# A minibinder for a PaaX family transcriptional regulator from *Sulfolobus islandicus*

Target sequence: MSKPLGEPKGLVEKCWNLSEVEQAYRAFLEKWNGVLEKVSSLKSNEAFVTRILLVHEYRKFLNIDSDLPEDLLPPNWIGYTAYDLFMKLREELTPKANEFFYKVYEP

Starting binder sequence: QLDPEEEFEDFLDDLLENDPDSKLAKEYKKLFSKLSPSQKKRARRVGSRLYSEYRKIAGEGYFEPDDLFEYFLIALRLIKRQ

The predicted pose of the binder on its target:
């Protein structure tokens, strides 16, 4: 059972251009897959900064995805792939980023 | 040409001026006001180090200061516990 949507103009403004969203995700994947290949060689300070940038860039998609109609997403929606990459990068970056943070925190 | 501590202080001042009533700004003021002079000195060192490394690596493209500021708040919480 679907909820009523707004007036036609409001519906148009909320209509998602899935092609543009897919392209934004593709750009994210291209950049961050390249970073994933280099994570093991990052110094702790680099991992700290890289983790901040990763979270910042991924956060932009959270608002977009919350507005997307799940029923209209294609199978294997590219956003799922981006989420998996984000989670893997965050997992791999976090230990080195924490190492740097505590190095700075300690006297 | 500023030293790292001066750059961090300018960053912090700008952030607090732009959104003085944010959740982050309020927590900072609460935590920092409770620190001793030596704790404040340690907090400044930690903040300037975090900021300097971020600026060195991220370059001109940084647009989300809140993420760095949150790490600084974590440091303040840890310093306060000691």
């Amino acid at each position: 059972m679907s909820k009523p949507l707004g007036e036609p103009k409001g519906l148009v403004e909320k209509c998602w251009n899935l092609s543009e969203v897919e392209q934004a995700y593709r750009a994210f994947l291209e950049k961050w897959n390249g970073v994933l290949e280099k994570v093991s060689s990052l110094k702790s300070n680099e991992a700290f900064v890289t983790r901040i940038l990763l979270v910042h860039e991924y956060r932009k998609f959270l608002n977009i995805d919350s507005d997307l109609p799940e029923d209209l997403l294609p199978p294997n929606w590219i956003g799922y792939t981006a989420y998996d990459l984000f989670m893997k990068l965050r997992e791999e970056l976090t230990p080195k980023a924490n190492e740097f943070f505590y190095k700075v925190y300690e006297p | 040409q500023l030293d790292p501590e001066e750059e961090f202080e300018d960053f912090l001042d700008d952030l607090l001026e732009n959104d003085p009533d944010s959740k982050l700004a309020k927590e900072y003021k609460k935590l920092f006001s409770k620190l001793s002079p030596s704790q404040k000195k340690r907090a400044r060192r930690v903040g300037s180090r975090l900021y300097s490394e971020y600026r060195k690596i991220a370059g001109e493209g940084y647009f989300e200061p809140d993420d760095l500021f949150e790490y600084f708040l974590i440091a303040l919480r840890l310093i306060k516990r000691q």

All structures and binding outcomes here come from computation, and none has been measured.

## The loop and the start of helix 4

Q: What is the expected binding outcome of serine in place of the binder's Lys56, histidine in place of Phe63 and aspartate in place of Glu64?

A: Probably unchanged binding, so the starting design remains the running best. Binder position 56 has no steady contact either way. His63 loses a faint touch on target His56, and the shorter Asp64 only grazes target His56 and Arg59. These loop contacts seem to matter little.

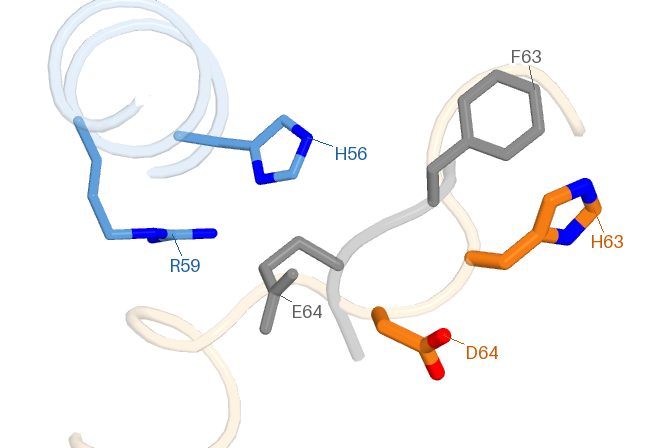
Aspartate in place of Glu64 and histidine in place of Phe63 near target His56 and Arg59, with old side chains gray, new ones orange and target residues blue. Only one of the repeated predictions is pictured each time, with dashes for its possible hydrogen bonds; a bond that most other predictions lack is treated as absent in the text.

Q: Is predicted binding preserved with glutamate in place of Tyr71?

A: Preserved and improved, making this the running best. Glutamate still packs against target Phe48 and Ile52, but gives up tyrosine's contact with target Phe101 and hydrogen bond to target Arg51. The contacts do not explain the gain.

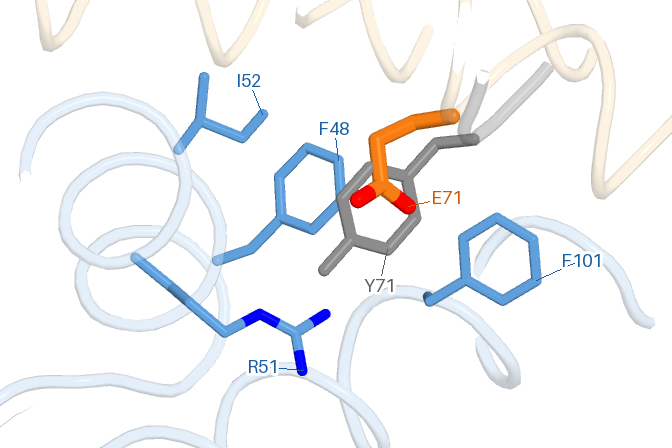
Glutamate in place of Tyr71, with target Phe48, Arg51, Ile52 and Phe101.

Q: Does proline in place of Asp67 make a weaker or stronger predicted partner?

A: Apparently neither, and it is not kept. Aspartate's hydrogen bond to target His56 and salt bridge to target Arg59 give way to proline packing on target Ile52 and His56. Binder Glu70 takes over the salt bridge, which may compensate.

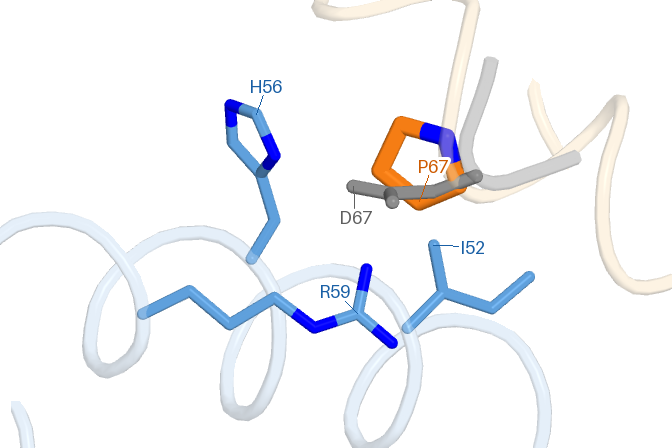
Proline in place of Asp67, with target Ile52, His56 and Arg59.

## Along helices 3 and 4

Q: Should a design with tyrosine in place of both Glu53 and Leu68, and methionine in place of Gln82, be considered a predicted gain of binding?

A: No, it is expected to lose heavily, and it cannot be placed reliably on the target. Binder Glu53 and Gln82 had hydrogen-bonded to target Asn45 and Tyr105 respectively, while Leu68 only brushed target Ile52. Lost polar bonds or added bulk could be responsible.

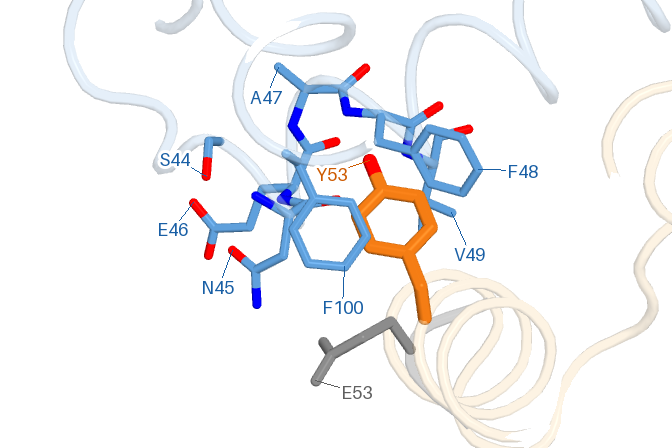
Tyrosine in place of Glu53, laid onto the earlier pose near target Asn45, Phe48, Val49 and Phe100.

Q: I only have budget for designs predicted to improve binding. Does serine in place of Leu78 qualify?

A: It doesn't; predicted binding falls sharply, with no dependable pose. Leucine lies against target Phe101, Tyr102 and Tyr105, and its backbone hydrogen-bonds to that last ring. Small, polar serine presumably cannot fill this aromatic site.

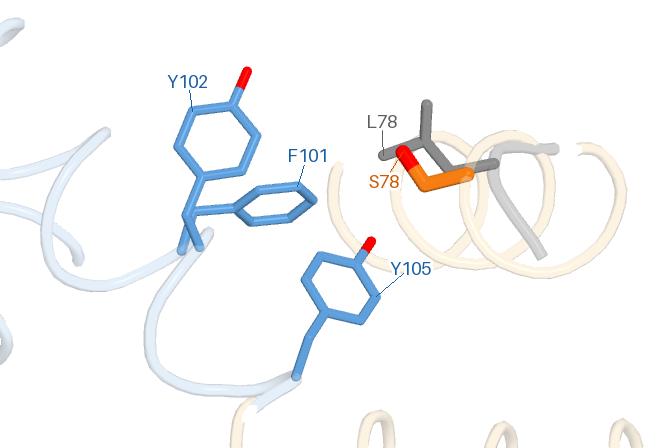
Serine in place of Leu78, with target Phe101, Tyr102 and Tyr105.

Q: What is the expected outcome of glutamine in place of Asp67, threonine in place of Leu78 and serine in place of Gln82?

A: Probably much diminished binding. Gln67 packs on target Val55, His56 and Arg59 without aspartate's polar bonds. Thr78 scarcely reaches target Tyr105, and Ser82 loses the hydrogen bond to it. Shrinking Leu78 is a plausible cause, though not isolated here.

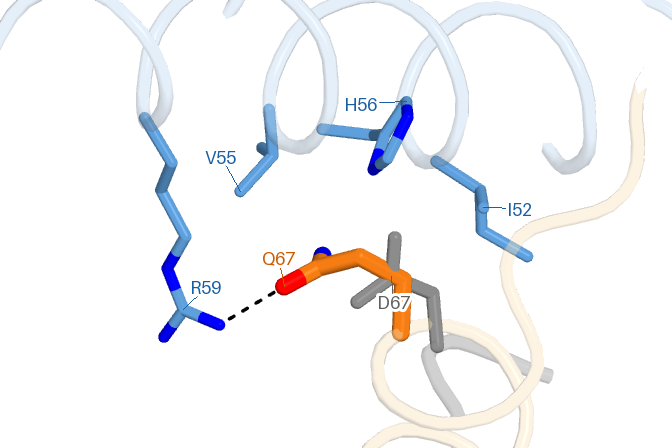
Glutamine in place of Asp67, with target Ile52, Val55, His56 and Arg59.

Q: Is predicted binding preserved with methionine in place of Glu53?

A: No, it is greatly reduced, and the pose becomes uncertain. Methionine could plausibly pack on target Phe100 as glutamate does, but cannot match its hydrogen bond to target Asn45. That bond therefore looks important.

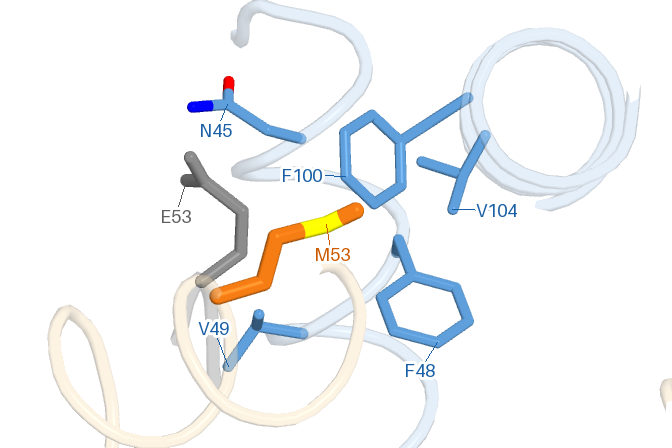
Methionine in place of Glu53, laid onto the earlier pose near target Asn45 and Phe100.

Q: Do tyrosine in place of both Val46 and Asp67, and leucine in place of Ile74, make a weaker or stronger predicted partner?

A: Much weaker, it appears, with no trustworthy pose. Binder Val46 had fitted against target Val104 and Tyr105, Asp67 had bonded to target His56 and Arg59, and Ile74 had rested on target Phe101. The new rings may crowd the interface, but the mutations cannot be separated.

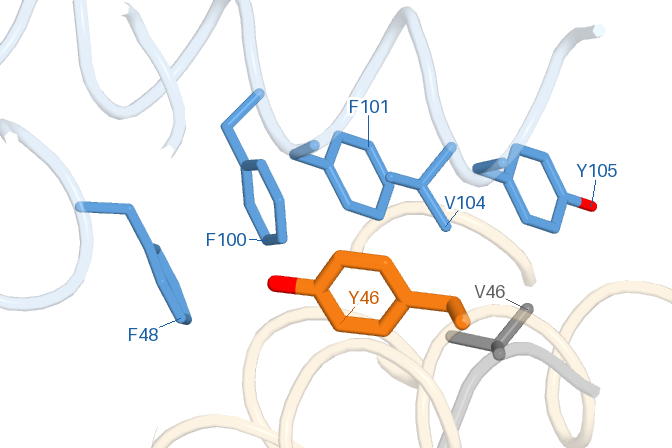
Tyrosine in place of Val46, with target Phe101, Val104 and Tyr105.

Q: Do serine in place of Ile57, phenylalanine in place of Glu71 and valine in place of Leu78 give a predicted gain of binding?

A: No, a large loss is predicted, and the binder finds no convincing position. Its Ile57 had covered target Asn45, Glu46 and Val49, and its Glu71 had touched target Phe48 and Ile52. Shortening both Ile57 and Leu78 probably removes packing, leaving the effect of Phe71 unclear.

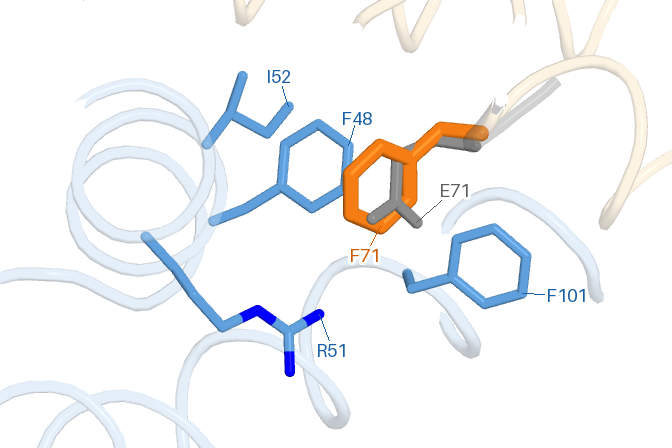
Phenylalanine in place of Glu71, laid onto the earlier pose near target Phe48, Arg51, Ile52 and Phe101.

## Helix 3 and the target's aromatic patch

Q: My budget covers only predicted improvements. Does a design with phenylalanine in place of Leu50, tyrosine in place of Glu71 and glutamate in place of Gln82 qualify?

A: It qualifies; predicted binding goes up, and it becomes the running best. Phe50 keeps leucine's contacts with target Phe48, Phe101 and Val104 and also reaches target Phe100. The restored Tyr71 regains target Phe101 and Arg51, while Glu82 keeps the hydrogen bond to target Tyr105. A ring should suit this aromatic patch, although the credit belongs to the combination.

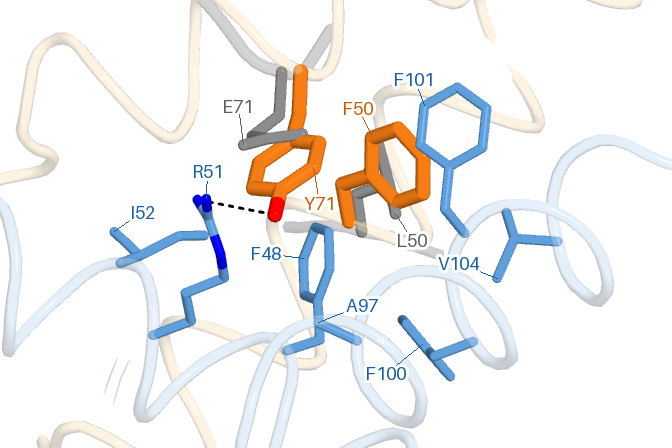
Phenylalanine in place of Leu50 and tyrosine in place of Glu71, with target Phe48, Arg51, Phe100 and Phe101.

Q: What is the expected outcome of threonine in place of Arg49?

A: Probably unchanged binding, so Arg49 stays. Threonine still meets target Val104 but loses target Phe100, suggesting that arginine's extra reach is dispensable.

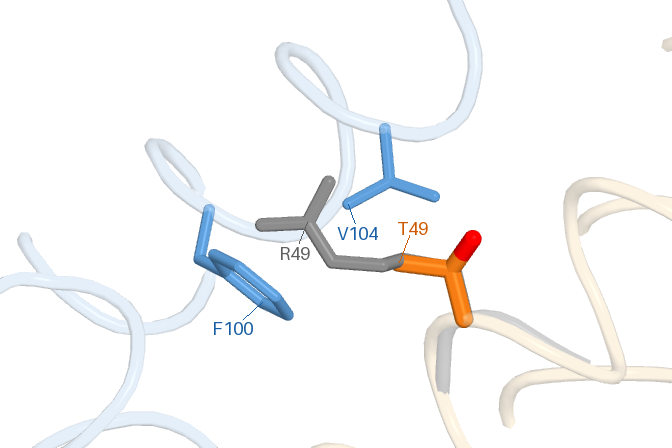
Threonine in place of Arg49, with target Phe100 and Val104.

Q: Is predicted binding preserved with leucine in place of Phe50, alanine in place of Glu53 and valine in place of Ile57?

A: No, it drops steeply. Leu50 loses target Phe100, Ala53 cannot hydrogen-bond to target Asn45, and Val57 no longer reaches that asparagine. Since earlier designs tolerated Leu50, the losses around target Asn45 may matter more.

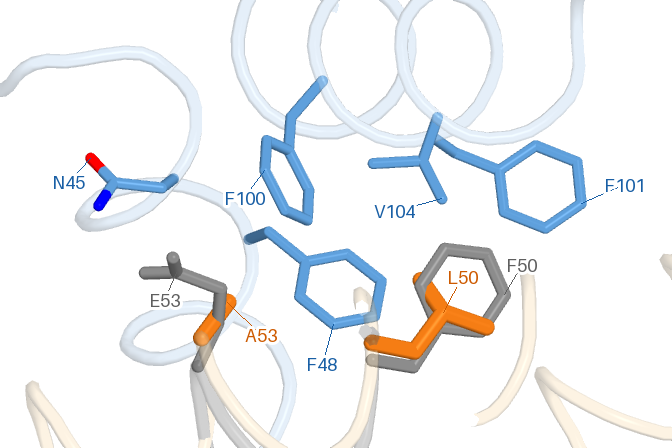
Leucine in place of Phe50 and alanine in place of Glu53, with target Asn45, Phe48, Phe100 and Phe101.

Q: Do glutamine in place of Lys34, lysine in place of Arg49 and leucine in place of Phe50 make a weaker or stronger predicted partner?

A: Weaker, it appears. Binder position 34 has no steady contact, while Lys49 and Leu50 both lose target Phe100. Threonine at position 49 lost that contact harmlessly, so the missing ring at position 50 is the likelier cause.

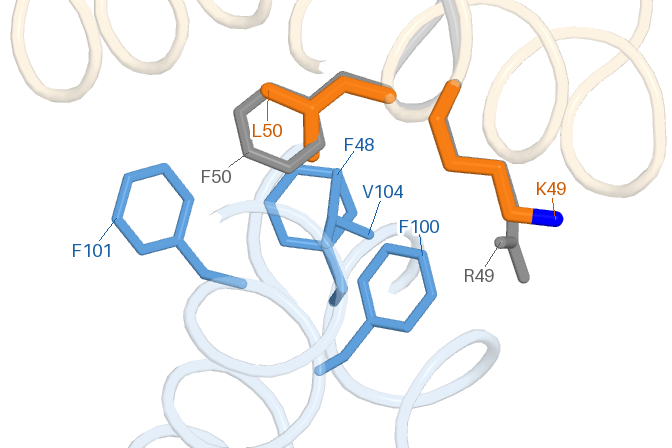
Leucine in place of Phe50 and lysine in place of Arg49, with target Phe48, Phe100, Phe101 and Val104.

Q: Do phenylalanine in place of Arg45, leucine in place of Arg49 and isoleucine in place of Tyr62 give a predicted gain of binding?

A: No, the computed loss is large. Phe45 cannot make arginine's hydrogen bonds to the backbone of target Val104 and Tyr105, where a helix ends and carbonyls are typically exposed. Ile62 loses target Leu53, and Leu49 keeps only target Val104. The changes at binder positions 45 and 62 are the likelier causes.

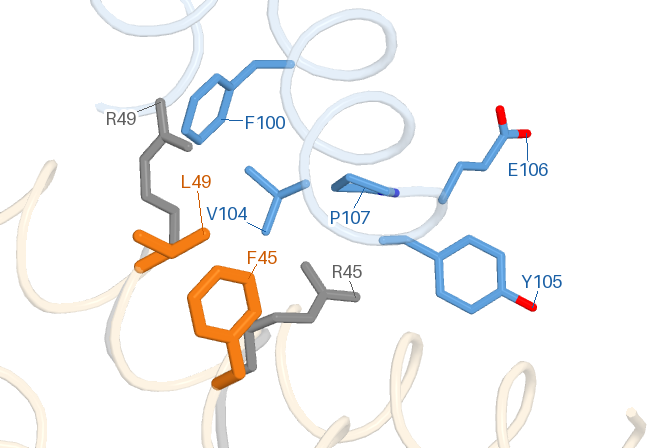
Leucine in place of Arg49 and phenylalanine in place of Arg45, with target Phe100, Val104 and Tyr105.

Q: If I can afford only predicted improvements, does isoleucine in place of Phe50 qualify?

A: It doesn't; predicted binding goes far down. Isoleucine keeps target Phe48 but loses target Phe100, Phe101 and Val104. Leucine, equal in size, reached the last two, so branching next to the backbone probably gives the wrong shape.

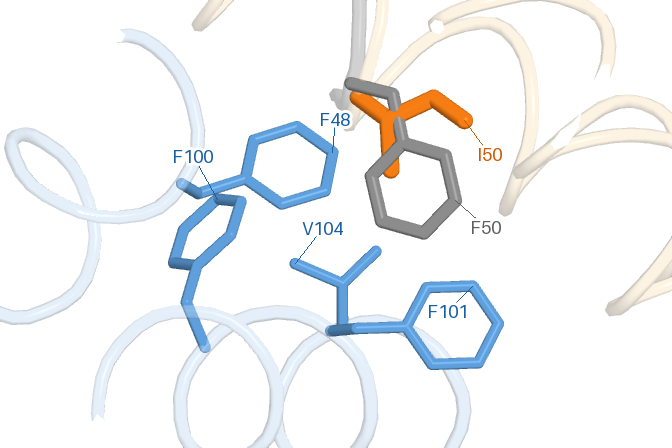
Isoleucine in place of Phe50, with target Phe48, Phe100, Phe101 and Val104.

## The flanks and centre of the interface

Q: What is the expected outcome of isoleucine in place of Phe32, proline in place of Asp67 and arginine in place of Ile74?

A: Probably improved binding, and this becomes the running best. Binder position 32 has no steady contact. Pro67 packs on target Ile52, Val55 and His56, with binder Glu70 again inheriting the salt bridge to target Arg59. Arg74 still lies on target Phe101 and adds a hydrogen bond to target Asn98. Proline alone was neutral earlier, which hints at arginine without isolating it.

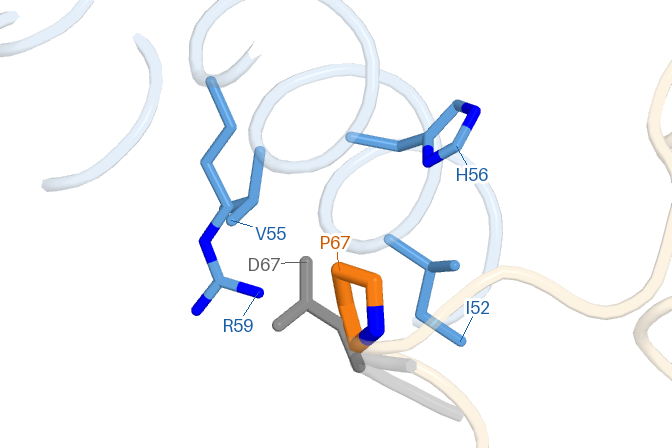
Proline in place of Asp67, with target Ile52, Val55, His56 and Arg59.

Q: Is predicted binding preserved with aspartate in place of Tyr54?

A: No, it is reduced. Tyrosine covers target Val49, Ile52 and Leu53, whereas aspartate only skims the first two. A short, charged side chain seems poorly suited to this nonpolar surface.

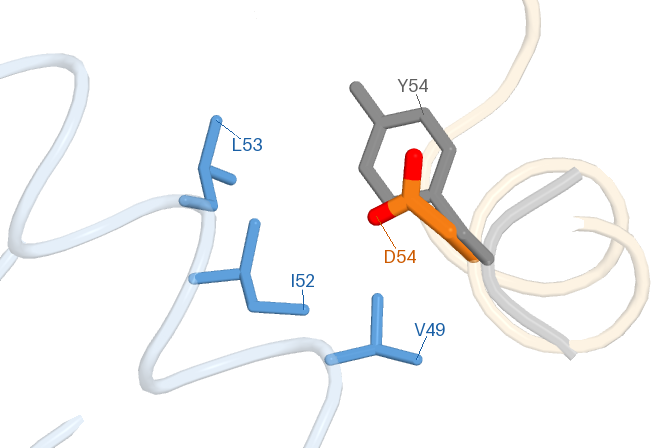
Aspartate in place of Tyr54, with target Val49, Ile52 and Leu53.

Q: Does arginine in place of Phe50 make a weaker or stronger predicted partner?

A: Far weaker, it appears, with no reliable pose. Phenylalanine sits among target Phe48, Phe101 and Val104, where burying a charge is probably costly.

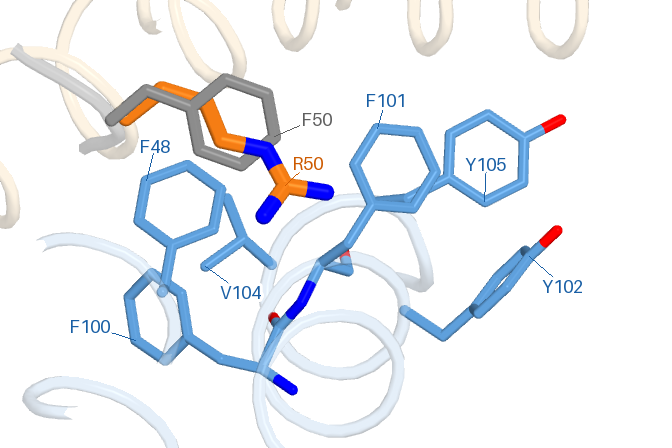
Arginine in place of Phe50, laid onto the earlier pose near target Phe48, Phe100, Phe101 and Val104.

Q: Do valine in place of Glu53, asparagine in place of Tyr62 and phenylalanine in place of Tyr71 give a predicted gain of binding?

A: No, predicted binding suffers badly. Val53 keeps target Phe100 but loses the hydrogen bond to target Asn45. Asn62 gives up tyrosine's packing on target His56 and Glu57 and its hydrogen bond to the latter, and hardly meets target Leu53. Phe71 retains target Phe48, Ile52 and Phe101, so the other mutations are more suspect.

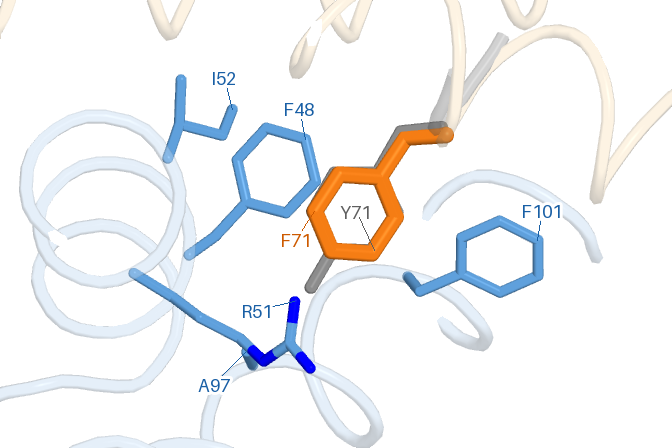
Phenylalanine in place of Tyr71, with target Phe48, Arg51, Ile52 and Phe101.

## What the target wants

The best design carries Ile32, Phe50, Pro67, Arg74 and Glu82, with its original Tyr71 restored. It is predicted to bind far better than the starting design, with a confidently modelled interface.

Final binder sequence: QLDPEEEFEDFLDDLLENDPDSKLAKEYKKLISKLSPSQKKRARRVGSRFYSEYRKIAGEGYFEPDPLFEYFLRALRLIKRE

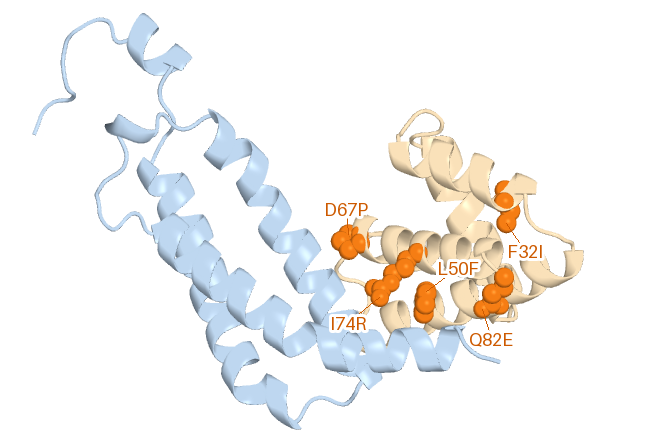
The final complex, target pale blue and binder pale orange, with side chains that differ from the start as orange spheres.

The predictions favor large hydrophobic side chains on the target's nonpolar face: binder Phe50 among target Phe48, Phe101 and Val104, binder Leu78 against target Phe101, Tyr102 and Tyr105, and binder Tyr54 over target Val49, Ile52 and Leu53.

Around that core, they favor binder Glu53 hydrogen-bonding to target Asn45. Evidence from combined mutations also supports binder Arg45 reaching the target backbone, Ile57 on target Val49, Tyr62 on target Glu57 and Arg74 on target Asn98. Binder positions 49 and 67 are more forgiving, and position 71 accommodates tyrosine or glutamate.

The predictions argue against isoleucine or arginine at binder position 50, shrinking Leu78, putting aspartate at position 54, and trading Glu53 for a hydrophobic side chain.